A histidine on a strand near the N-terminus stood out in the binding site of the target, a CENP-V/GFA domain-containing protein from Gammaproteobacteria. Neighbouring strands presented another histidine, a glutamate and an arginine, and an alanine-rich tail bordered the site. All structures and binding effects described here were predicted by computation, and none was measured.

Target sequence: MSHPLHGSCHCTNLQVHVGLSREPLDYQPRACDCGFCQAHGAAYISDAAGSLAIEWHEEPGRYRHGSRNAEFLFCRQCGVLVAVTYEADGRTFAALNVRALGSDTGFAAEAPASPQQLPPEQRIERWKKLWFADVVLRPATAAAPA

Starting design, a 90-residue minibinder: NEEEEEKEEFKEFLKEFFKKFYEKYKKKYKGNLNRIWNQFLHNFWVFLRKLEKLAEKSEKAKKLLEIYAKMYDYMYKDKSFKELFKKVVR

The two are predicted to dock like this:
């Protein structure tokens, strides 16, 4: 059963559509303690059985660090970090930064996470198992602001 | 101005849809207005994706897409639409 949520970056350039397979209370955002994620105040949710679409009016900024296997998506207009992605073998996996969702999501309390303590190959296998695997990244339907 | 007049026309158009949509989903979400609003936006977005495909082959669908995509963009960006939803279903 799908439980939809929606959100965006601050300026609404990047728009986020989430389909969760469980009730929001079953998700505990993971507050990554690496320096980059801490600088953004980021915490992530994901659902291997759910769906994530990110659509934009203007292309997102993209950033890689560390092993450079993962790519962070942020709005080039307002700077808000929206997601982290991993692409391999024609597949896209992603985790969503909960800061891009509106208030009152109903998630469980976020908790610190240290995924960078895993070797890179183990991190990739963790992403493939835990992250959204039904991911669409595309330009928005052509809607002109009035 | 013309934008605010257009938004008011969209709001008047949407009132009965909001009421019917609330009744359809209130049991599933136990009356949680934020959750029902998220469901409304999701269903509208799904409708837009379907209309986008039809617009590849139909000029009528293309014209409708322009109107509904603008309505969706207002609902997404302008919180007064969510506030109207909450008001009309209380």
């Amino acid at each position: 059963m799908s439980h939809p949520l929606h959100g965006s970056c601050h300026c609404t350039n990047l728009q986020v559509h989430v389909g969760l397979s469980r009730e929001p209370l079953d998700y505990q955002p993971r507050a990554c303690d690496c320096g980059f994620c801490q600088a953004h105040g980021a915490a992530y949710i994901s659902d291997a059985a759910g769906s994530l679409a990110i659509e934009w009016h203007e292309e997102p900024g993209r950033y890689r660090h560390g092993s450079r296997n993962a790519e962070f998506l942020f709005c080039r207009q307002c700077g808000v970090l929206v997601a982290v992605t991993y692409e391999a073998d024609g597949r896209t996996f992603a985790a969503l930064n909960v800061r891009a969702l509106g208030s009152d999501t109903g998630f469980a309390a976020e908790a610190p996470a240290s995924p960078q303590q895993l070797p890179p190959e183990q991190r990739i296998e963790r992403w493939k198992k835990l992250w959204f695997a039904d991911v669409v990244l595309r330009p928005a339907t052509a809607a002109a602001p009035a | 101005n013309e934008e605010e007049e257009e938004k008011e026309e969209f709001k008047e158009f949407l009132k009965e849809f909001f009421k019917k949509f609330y009744e359809k989903y209130k049991k599933k979400y136990k009356g949680n207005l934020n959750r029902i609003w998220n469901q409304f936006l999701h269903n509208f977005w799904v409708f837009l994706r379907k209309l986008e495909k039809l617009a590849e082959k139909s000029e009528k669908a293309k014209k409708l897409l322009e109107i509904y995509a603008k309505m969706y963009d207002y609902m997404y960006k302008d919180k007064s639409f969510k506030e109207l939803f909450k008001k009309v279903v209380r």

Binder helix 2 supplied most of the starting interface. Its N38 and L41 met that first histidine, target H6, while W45 lay across target H17, A53 and E55, and R35, R49 and E52 formed salt bridges with target E23, E55 and R138, respectively. Helix 3 reached both the strands and the tail. Each round applied substitutions to the current lead, the best design up to that point, and was judged against it.

Round 1 tested K53E+Y76M. K53, on helix 2, had no lasting contact with the target, whereas Y76, on helix 3, rested against target H6, G7 and Q15 and hydrogen-bonded to the backbone of G7 and V16. The modelled interface improved, and the variant became the current lead. M76 stayed against target H6 and Q15 without the backbone bonds, and binder Y72 gained a hydrogen bond to target H17. The tyrosine's bonds thus appeared dispensable, although E53, still without contacts, may have contributed through its charge.

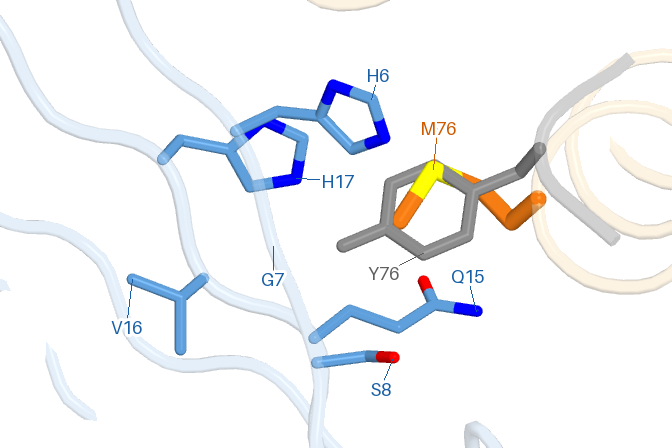
Y76M is shown with the old side chain in gray, the new one in orange, and target residues including H6, G7 and Q15 in blue. Dashes in these pictures mark polar contacts in a single prediction; the text counts only contacts that most of the models share.

Round 2 combined D73Y+M76N on helix 3, where D73 hydrogen-bonded to target H57 and M76 touched target H6 and Q15. The modelled interface was essentially unchanged, and the current lead stayed. Y73 lay against target H57, A144 and P145, and N76 hydrogen-bonded to target H6 while touching Q15. Lost packing at binder K28, Y72 and K77 may have offset these gains.

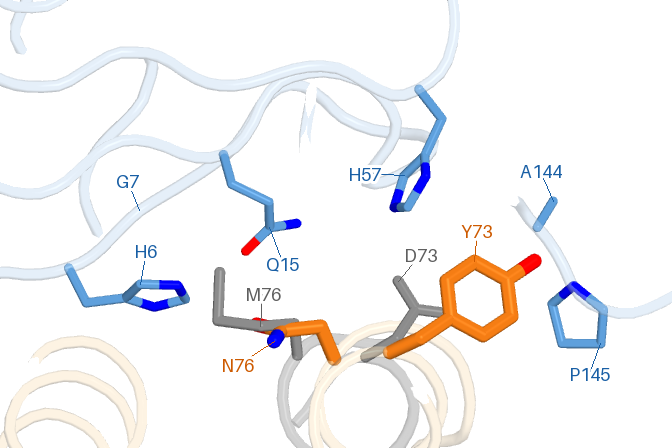
D73Y+M76N is shown with target H6, Q15, H57, A144 and P145.

In round 3, L41K+A69E replaced a leucine lying against target H6 and a helix 3 alanine touching target T141 and A143. The modelled interface deteriorated sharply. The binder could not be placed reliably, so no new contacts could be assigned. Burying charges at formerly nonpolar contacts was a plausible cause, and either substitution could have been responsible.

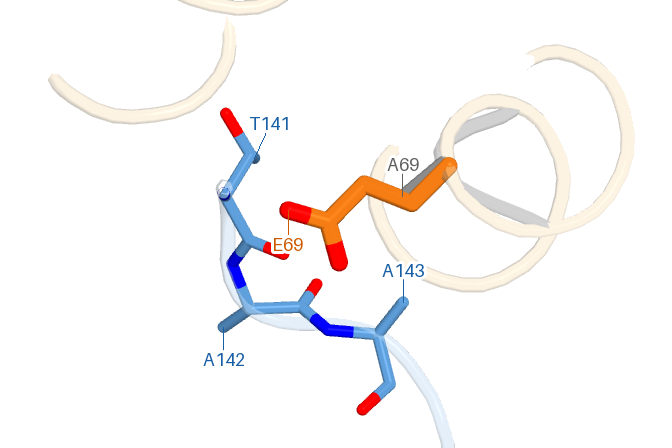
A69E is overlaid on the earlier design's pose beside target T141, A142 and A143.

Round 4 introduced N38D+M76N. N38 had touched target L5 and hydrogen-bonded to H6, and M76 had contacted target H6 and Q15. The pair improved the modelled interface and was carried forward. D38 sat against target L5 and H6, N76 hydrogen-bonded to target H6 and Q15, and binder E52 gained a hydrogen bond to target T141, although binder Y72 and K77 lost packing. Short polar side chains seemed to suit the area around target H6. Because M76N had brought no net gain alongside D73Y, it could not be credited alone.

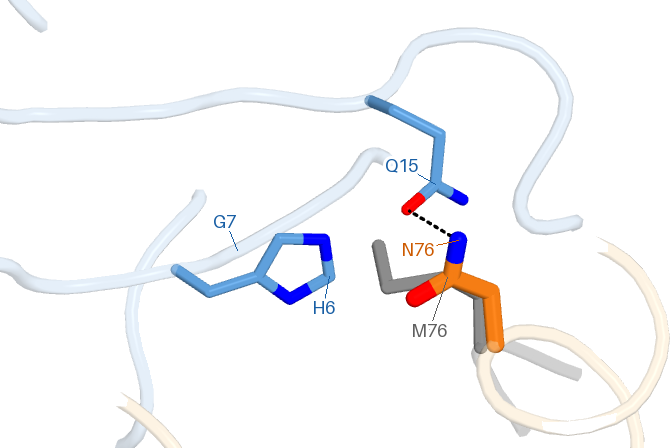
M76N is shown with target H6, G7 and Q15.

W45D+L65Y, in round 5, altered the tryptophan that covered target H17, A53 and E55 and hydrogen-bonded to E55, together with a helix 3 leucine touching target T141. A severe deterioration of the modelled interface followed, and no dependable binding arrangement emerged. Aspartate probably removed a broad packing surface while bringing negative charge near target E55, and tyrosine may have crowded the tail.

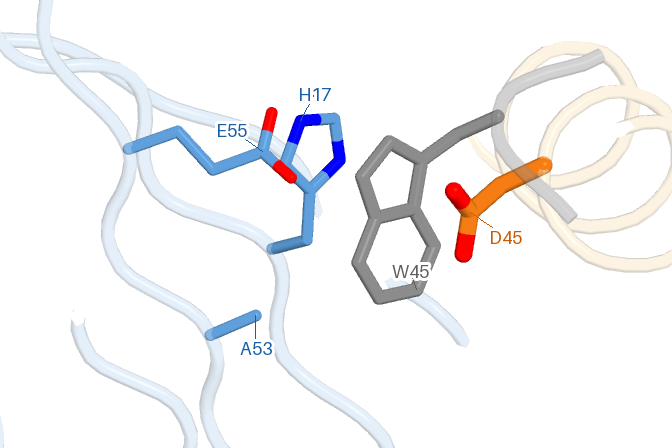
W45D is shown with target H17, A53 and E55.

Round 6 tried D38L+W45K, changing the aspartate beside target L5 and H6 and the tryptophan over target H17, A53 and E55. The modelled interface deteriorated greatly, leaving the binder's position uncertain. Lysine could in principle pair with target E55, so the result hinted that charge could not replace the ring, though D38L confounded that reading.

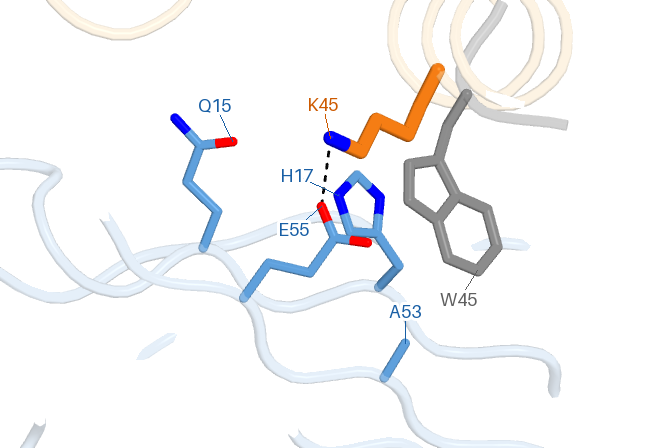
W45K is shown with target Q15, H17, A53 and E55.

Round 7 made Q39M+D73K. Q39, on helix 2, leaned on target P4, while D73 only grazed target H57. The modelled interface deteriorated markedly, and the prediction offered no trustworthy complex. Losing the amide or reversing the charge may have mattered, but there were no contacts to distinguish the two.

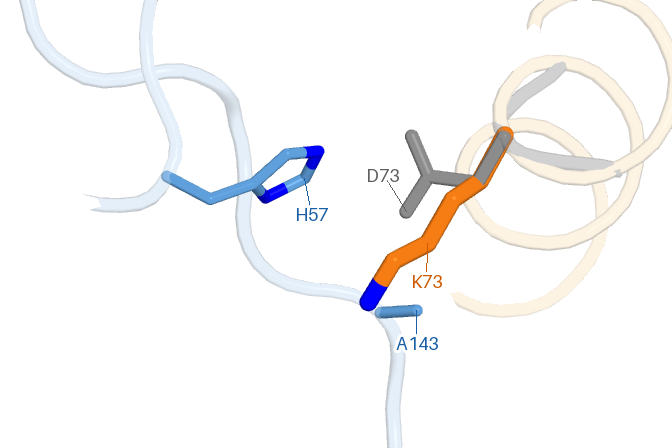
D73K is overlaid on the earlier design's pose beside target H57 and A143.

In round 8, L41I+K77R changed the leucine against target H6 and a helix 3 lysine in marginal contact with target T12 and H57. The modelled interface improved, and both substitutions entered the current lead. I41 still met target H6, and R77 only brushed target T12. Binder Y72 regained its packing against target H17, while N76 lost its hydrogen bond to target H6. The β-branched isoleucine may have adjusted how the helices sat, but the contacts did not clearly explain the gain.

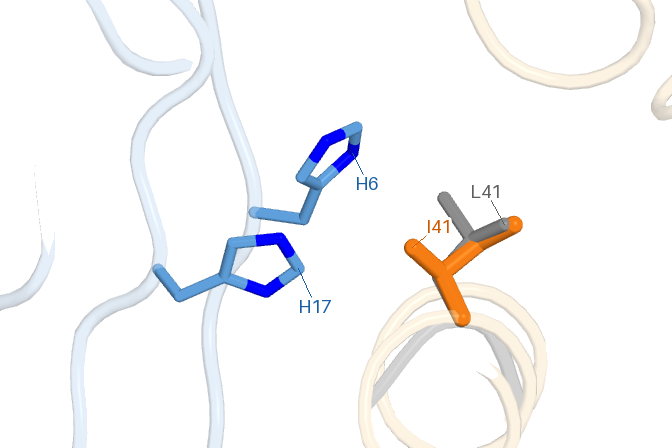
L41I is shown with target H6 and H17.

Round 9 examined R35Q+W45Y. R35 formed a salt bridge with target E23 and touched P24, and W45 spanned target H17, A53 and E55. The modelled interface deteriorated substantially. Y45 kept the tryptophan's partners, including the hydrogen bond to target E55, but Q35 made only faint contact with target D104. Binder D38 also lost a bond to the target H6 backbone that was present in the current lead. The missing salt bridge was a likely contributor, although the smaller ring could not be excluded.

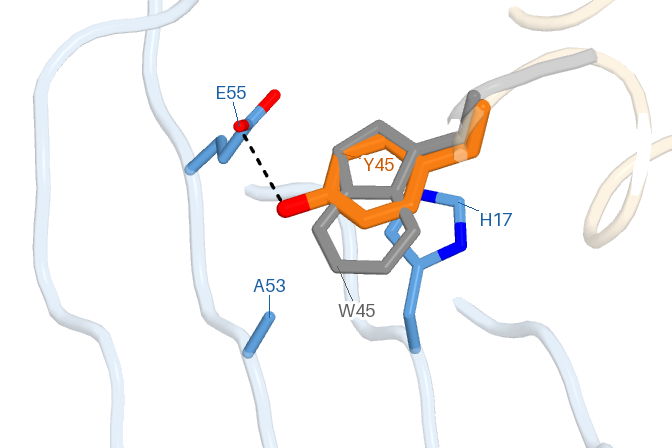
W45Y is shown with target H17, A53 and E55.

Q39W+N76R followed in round 10, replacing the glutamine on target P4 and the asparagine hydrogen-bonded to target Q15. The result was a large deterioration of the modelled interface. W39 spread over target M1, S2 and P4, while R76 touched target H6 and hydrogen-bonded to H17 and the G7 backbone. Binder K28, R35 and D38 lost contacts with target S2, P24 and L5, respectively, suggesting that the larger side chains made their contacts at their neighbours' expense.

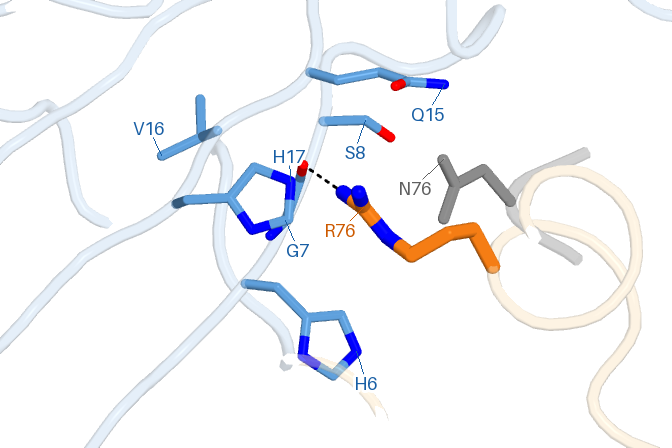
N76R is shown with target H6, G7, Q15 and H17.

Round 11 paired Y29N+Q39R. Y29, on helix 1, skimmed target S2, H3 and P4, and Q39 rested on target P4. The modelled interface deteriorated strongly. N29 made no persistent contact, and although R39 still reached target P4, the binder lost its salt bridge to target E23 and its bonds to the backbone of S2 and H6. Arginine one turn from binder R35 may have repelled it, or removing the tyrosine may have loosened this end of the binder.

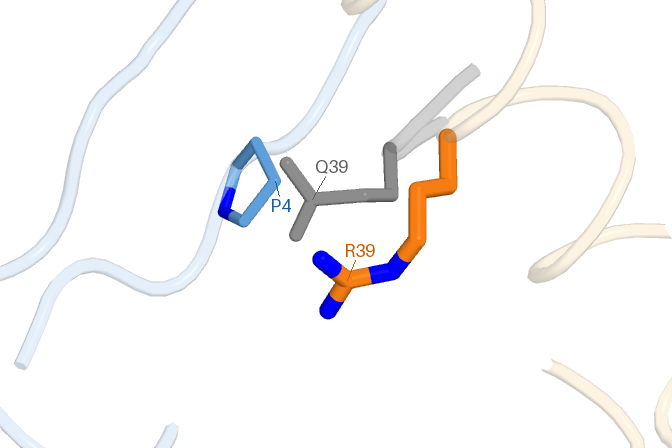
Q39R is shown with target P4.

In round 12, W45Q+D73H replaced the tryptophan on target H17, A53 and E55 and an aspartate at the fringe of target H57 and A143. The modelled interface deteriorated severely. Q45 retained contact with target H17 and the hydrogen bond to E55, and H73 reached target A144 and P145. However, the salt bridge to target R138 disappeared, as did packing by binder L65 and Y72. A hydrogen bond at position 45 was apparently insufficient without the broad ring.

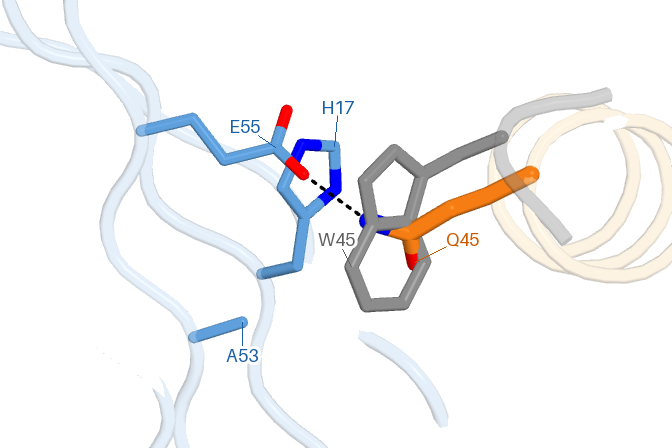
W45Q is shown with target H17, A53 and E55.

Round 13 tested K60E+A69S on helix 3, where K60 had no regular target partner and A69 lightly touched target T141, A142 and A143. The modelled interface held about level, and neither substitution was kept. E60 remained out of contact, S69 grazed target T141, and binder N76 recovered its hydrogen bond to target H6. Both positions seemed peripheral enough to tolerate these changes.

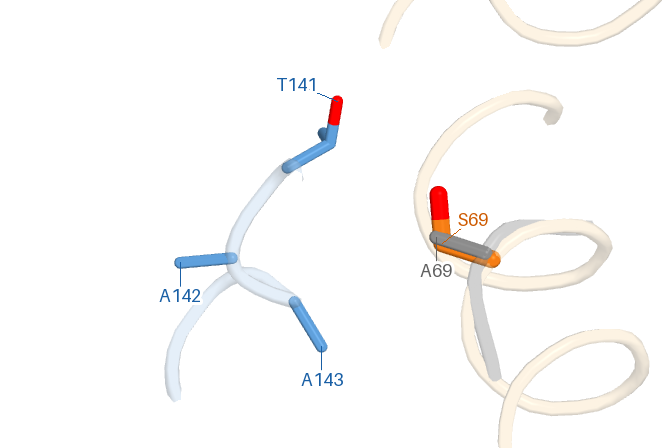
A69S is shown with target T141, A142 and A143.

Round 14 applied D38L+E66Y. D38 lay against target L5 and H6 and bonded to the H6 backbone, while E66, on helix 3, scarcely reached target A144. The modelled interface deteriorated sharply. Y66 settled on target A143, A144 and P145, but L38 only brushed target P4, L5 and H6, and binder K28 lost its bond to target S2. A leucine side chain cannot hydrogen-bond, and added packing on the tail probably failed to compensate.

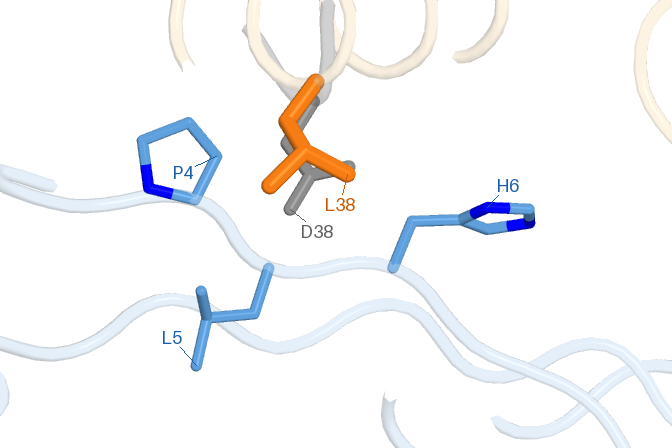
D38L is shown with target P4, L5 and H6.

I41L+E52D, in round 15, changed the isoleucine on target H6 and the glutamate that paired with target R138 and hydrogen-bonded to T141. The modelled interface deteriorated greatly. L41 still touched target H6, but D52 merely rested against target T141, and binder L65 and Y72 lost packing. Since earlier leads had accommodated L41, the likelier cause was that aspartate, one methylene shorter than glutamate, could not reach target R138.

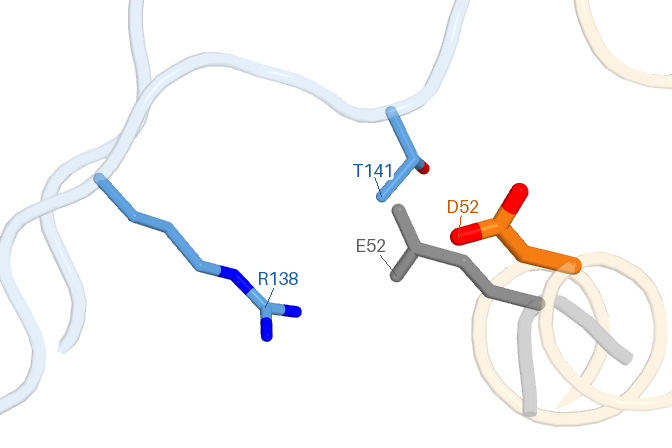
E52D is shown with target R138 and T141.

Round 16 introduced W45L+R49E. W45 covered target H17, A53 and E55, and R49 formed a salt bridge with target E55 while lying near the similarly charged R138. The pair caused a steep deterioration in the modelled interface. L45 and E49 made only glancing contact with target H17 and R138, respectively, and binder E52 lost its salt bridge. Any relief of repulsion was presumably outweighed by leaving target E55 without these partners.

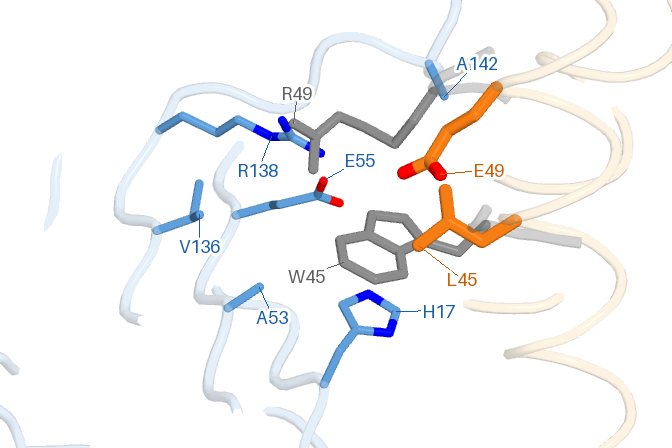
W45L+R49E is shown with target H17, A53, E55 and R138.

In round 17, R35L+W45S replaced the arginine engaging target E23 and P24 and the tryptophan over target H17, A53 and E55. The modelled interface deteriorated heavily, and no credible placement of the binder was found. Removing a salt bridge and a large aromatic surface together probably left helix 2 poorly anchored.

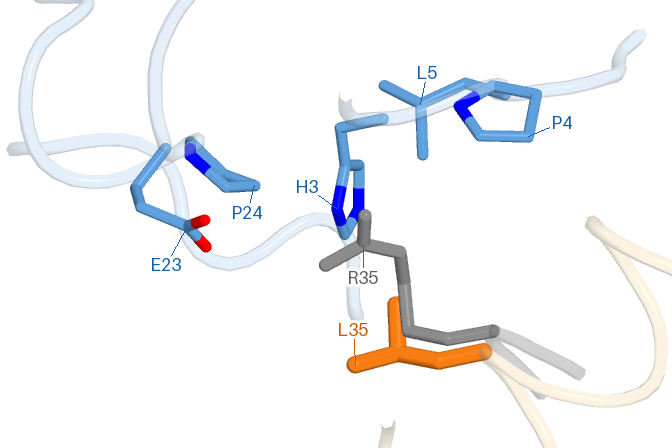
R35L is shown with target H3, P4, L5, E23 and P24.

Round 18 combined E52L+D73H. E52 had engaged target R138 and T141, whereas D73 had only skirted target H57 and A143. The modelled interface deteriorated. L52 lay against target T141 without the salt bridge or hydrogen bond, H73 touched target A144 and P145, and binder D38 lost its hold on target H6. Packing along the tail again seemed a poor exchange for polar contacts on the strands.

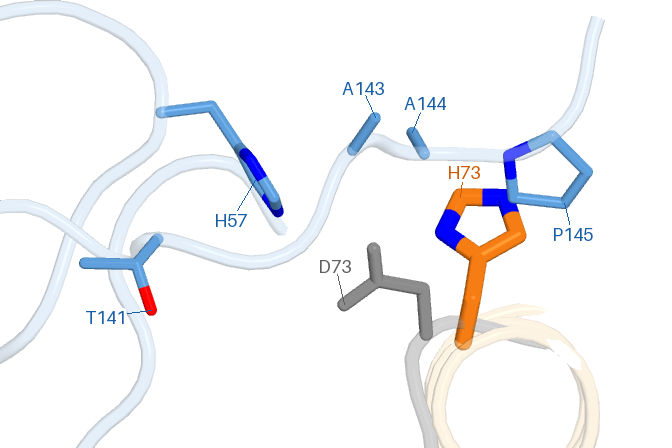
D73H is shown with target H57, A143, A144 and P145.

Round 19 tried W45Y+E52W, altering the tryptophan on target H17, A53 and E55 and the glutamate bonded to target R138 and T141. The modelled interface deteriorated markedly, and the binder shifted. Y45 touched target H17 and E55 and hydrogen-bonded to E55 and R138 but no longer met A53, while W52 lay on target A144. A bulky ring in place of the salt bridge may have driven the shift, although the two effects were not separated.

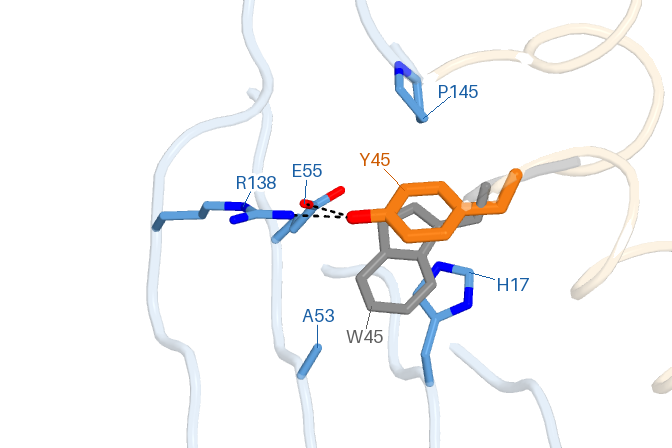
W45Y is shown with target H17, A53, E55 and R138.

The best design overall came from round 8 and carried N38D+L41I+K53E+Y76N+K77R relative to the start. Its modelled interface was confidently predicted and greatly improved over the starting one.

Final sequence: NEEEEEKEEFKEFLKEFFKKFYEKYKKKYKGNLNRIWDQFIHNFWVFLRKLEELAEKSEKAKKLLEIYAKMYDYMNRDKSFKELFKKVVR

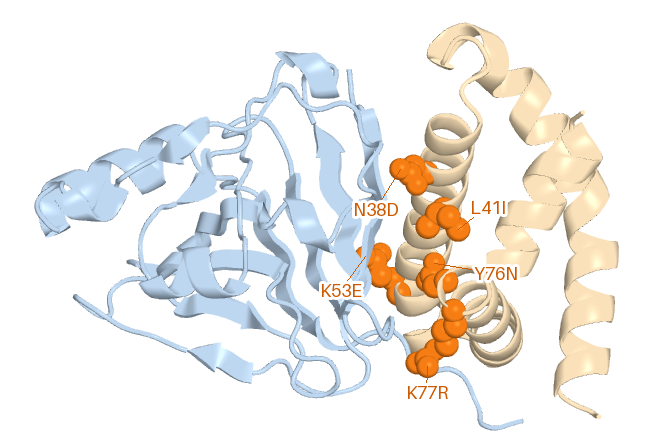
The final complex is shown with the target in pale blue, the binder in pale orange, and side chains that differ from the start as orange spheres.

Overall, the predictions favored a broad aromatic residue on helix 2 flanked by well-placed charges, although paired substitutions made each single-position preference an inference. Binder W45 covered target H17, A53 and E55 while hydrogen-bonding to E55, and every variant lacking it fared much worse, even with tyrosine. Around it, the favored side chains were long and complementary in charge: R35 for target E23, R49 for target E55, and E52 for target R138.

Near target H6 and Q15, the predictions favored aspartate at binder position 38, a branched nonpolar isoleucine at 41 and a compact asparagine at 76. Binder Q39 and H42 on target P4, Y72 on target H17, and L65 on target T141 supported this core. The models disfavored variants that shortened or removed the acid at 52, put leucine at 38, replaced Q39 with methionine, tryptophan or arginine, or charged positions 41 and 69 together. Extra packing on the target's alanine-rich tail never made up for the loss of a central contact.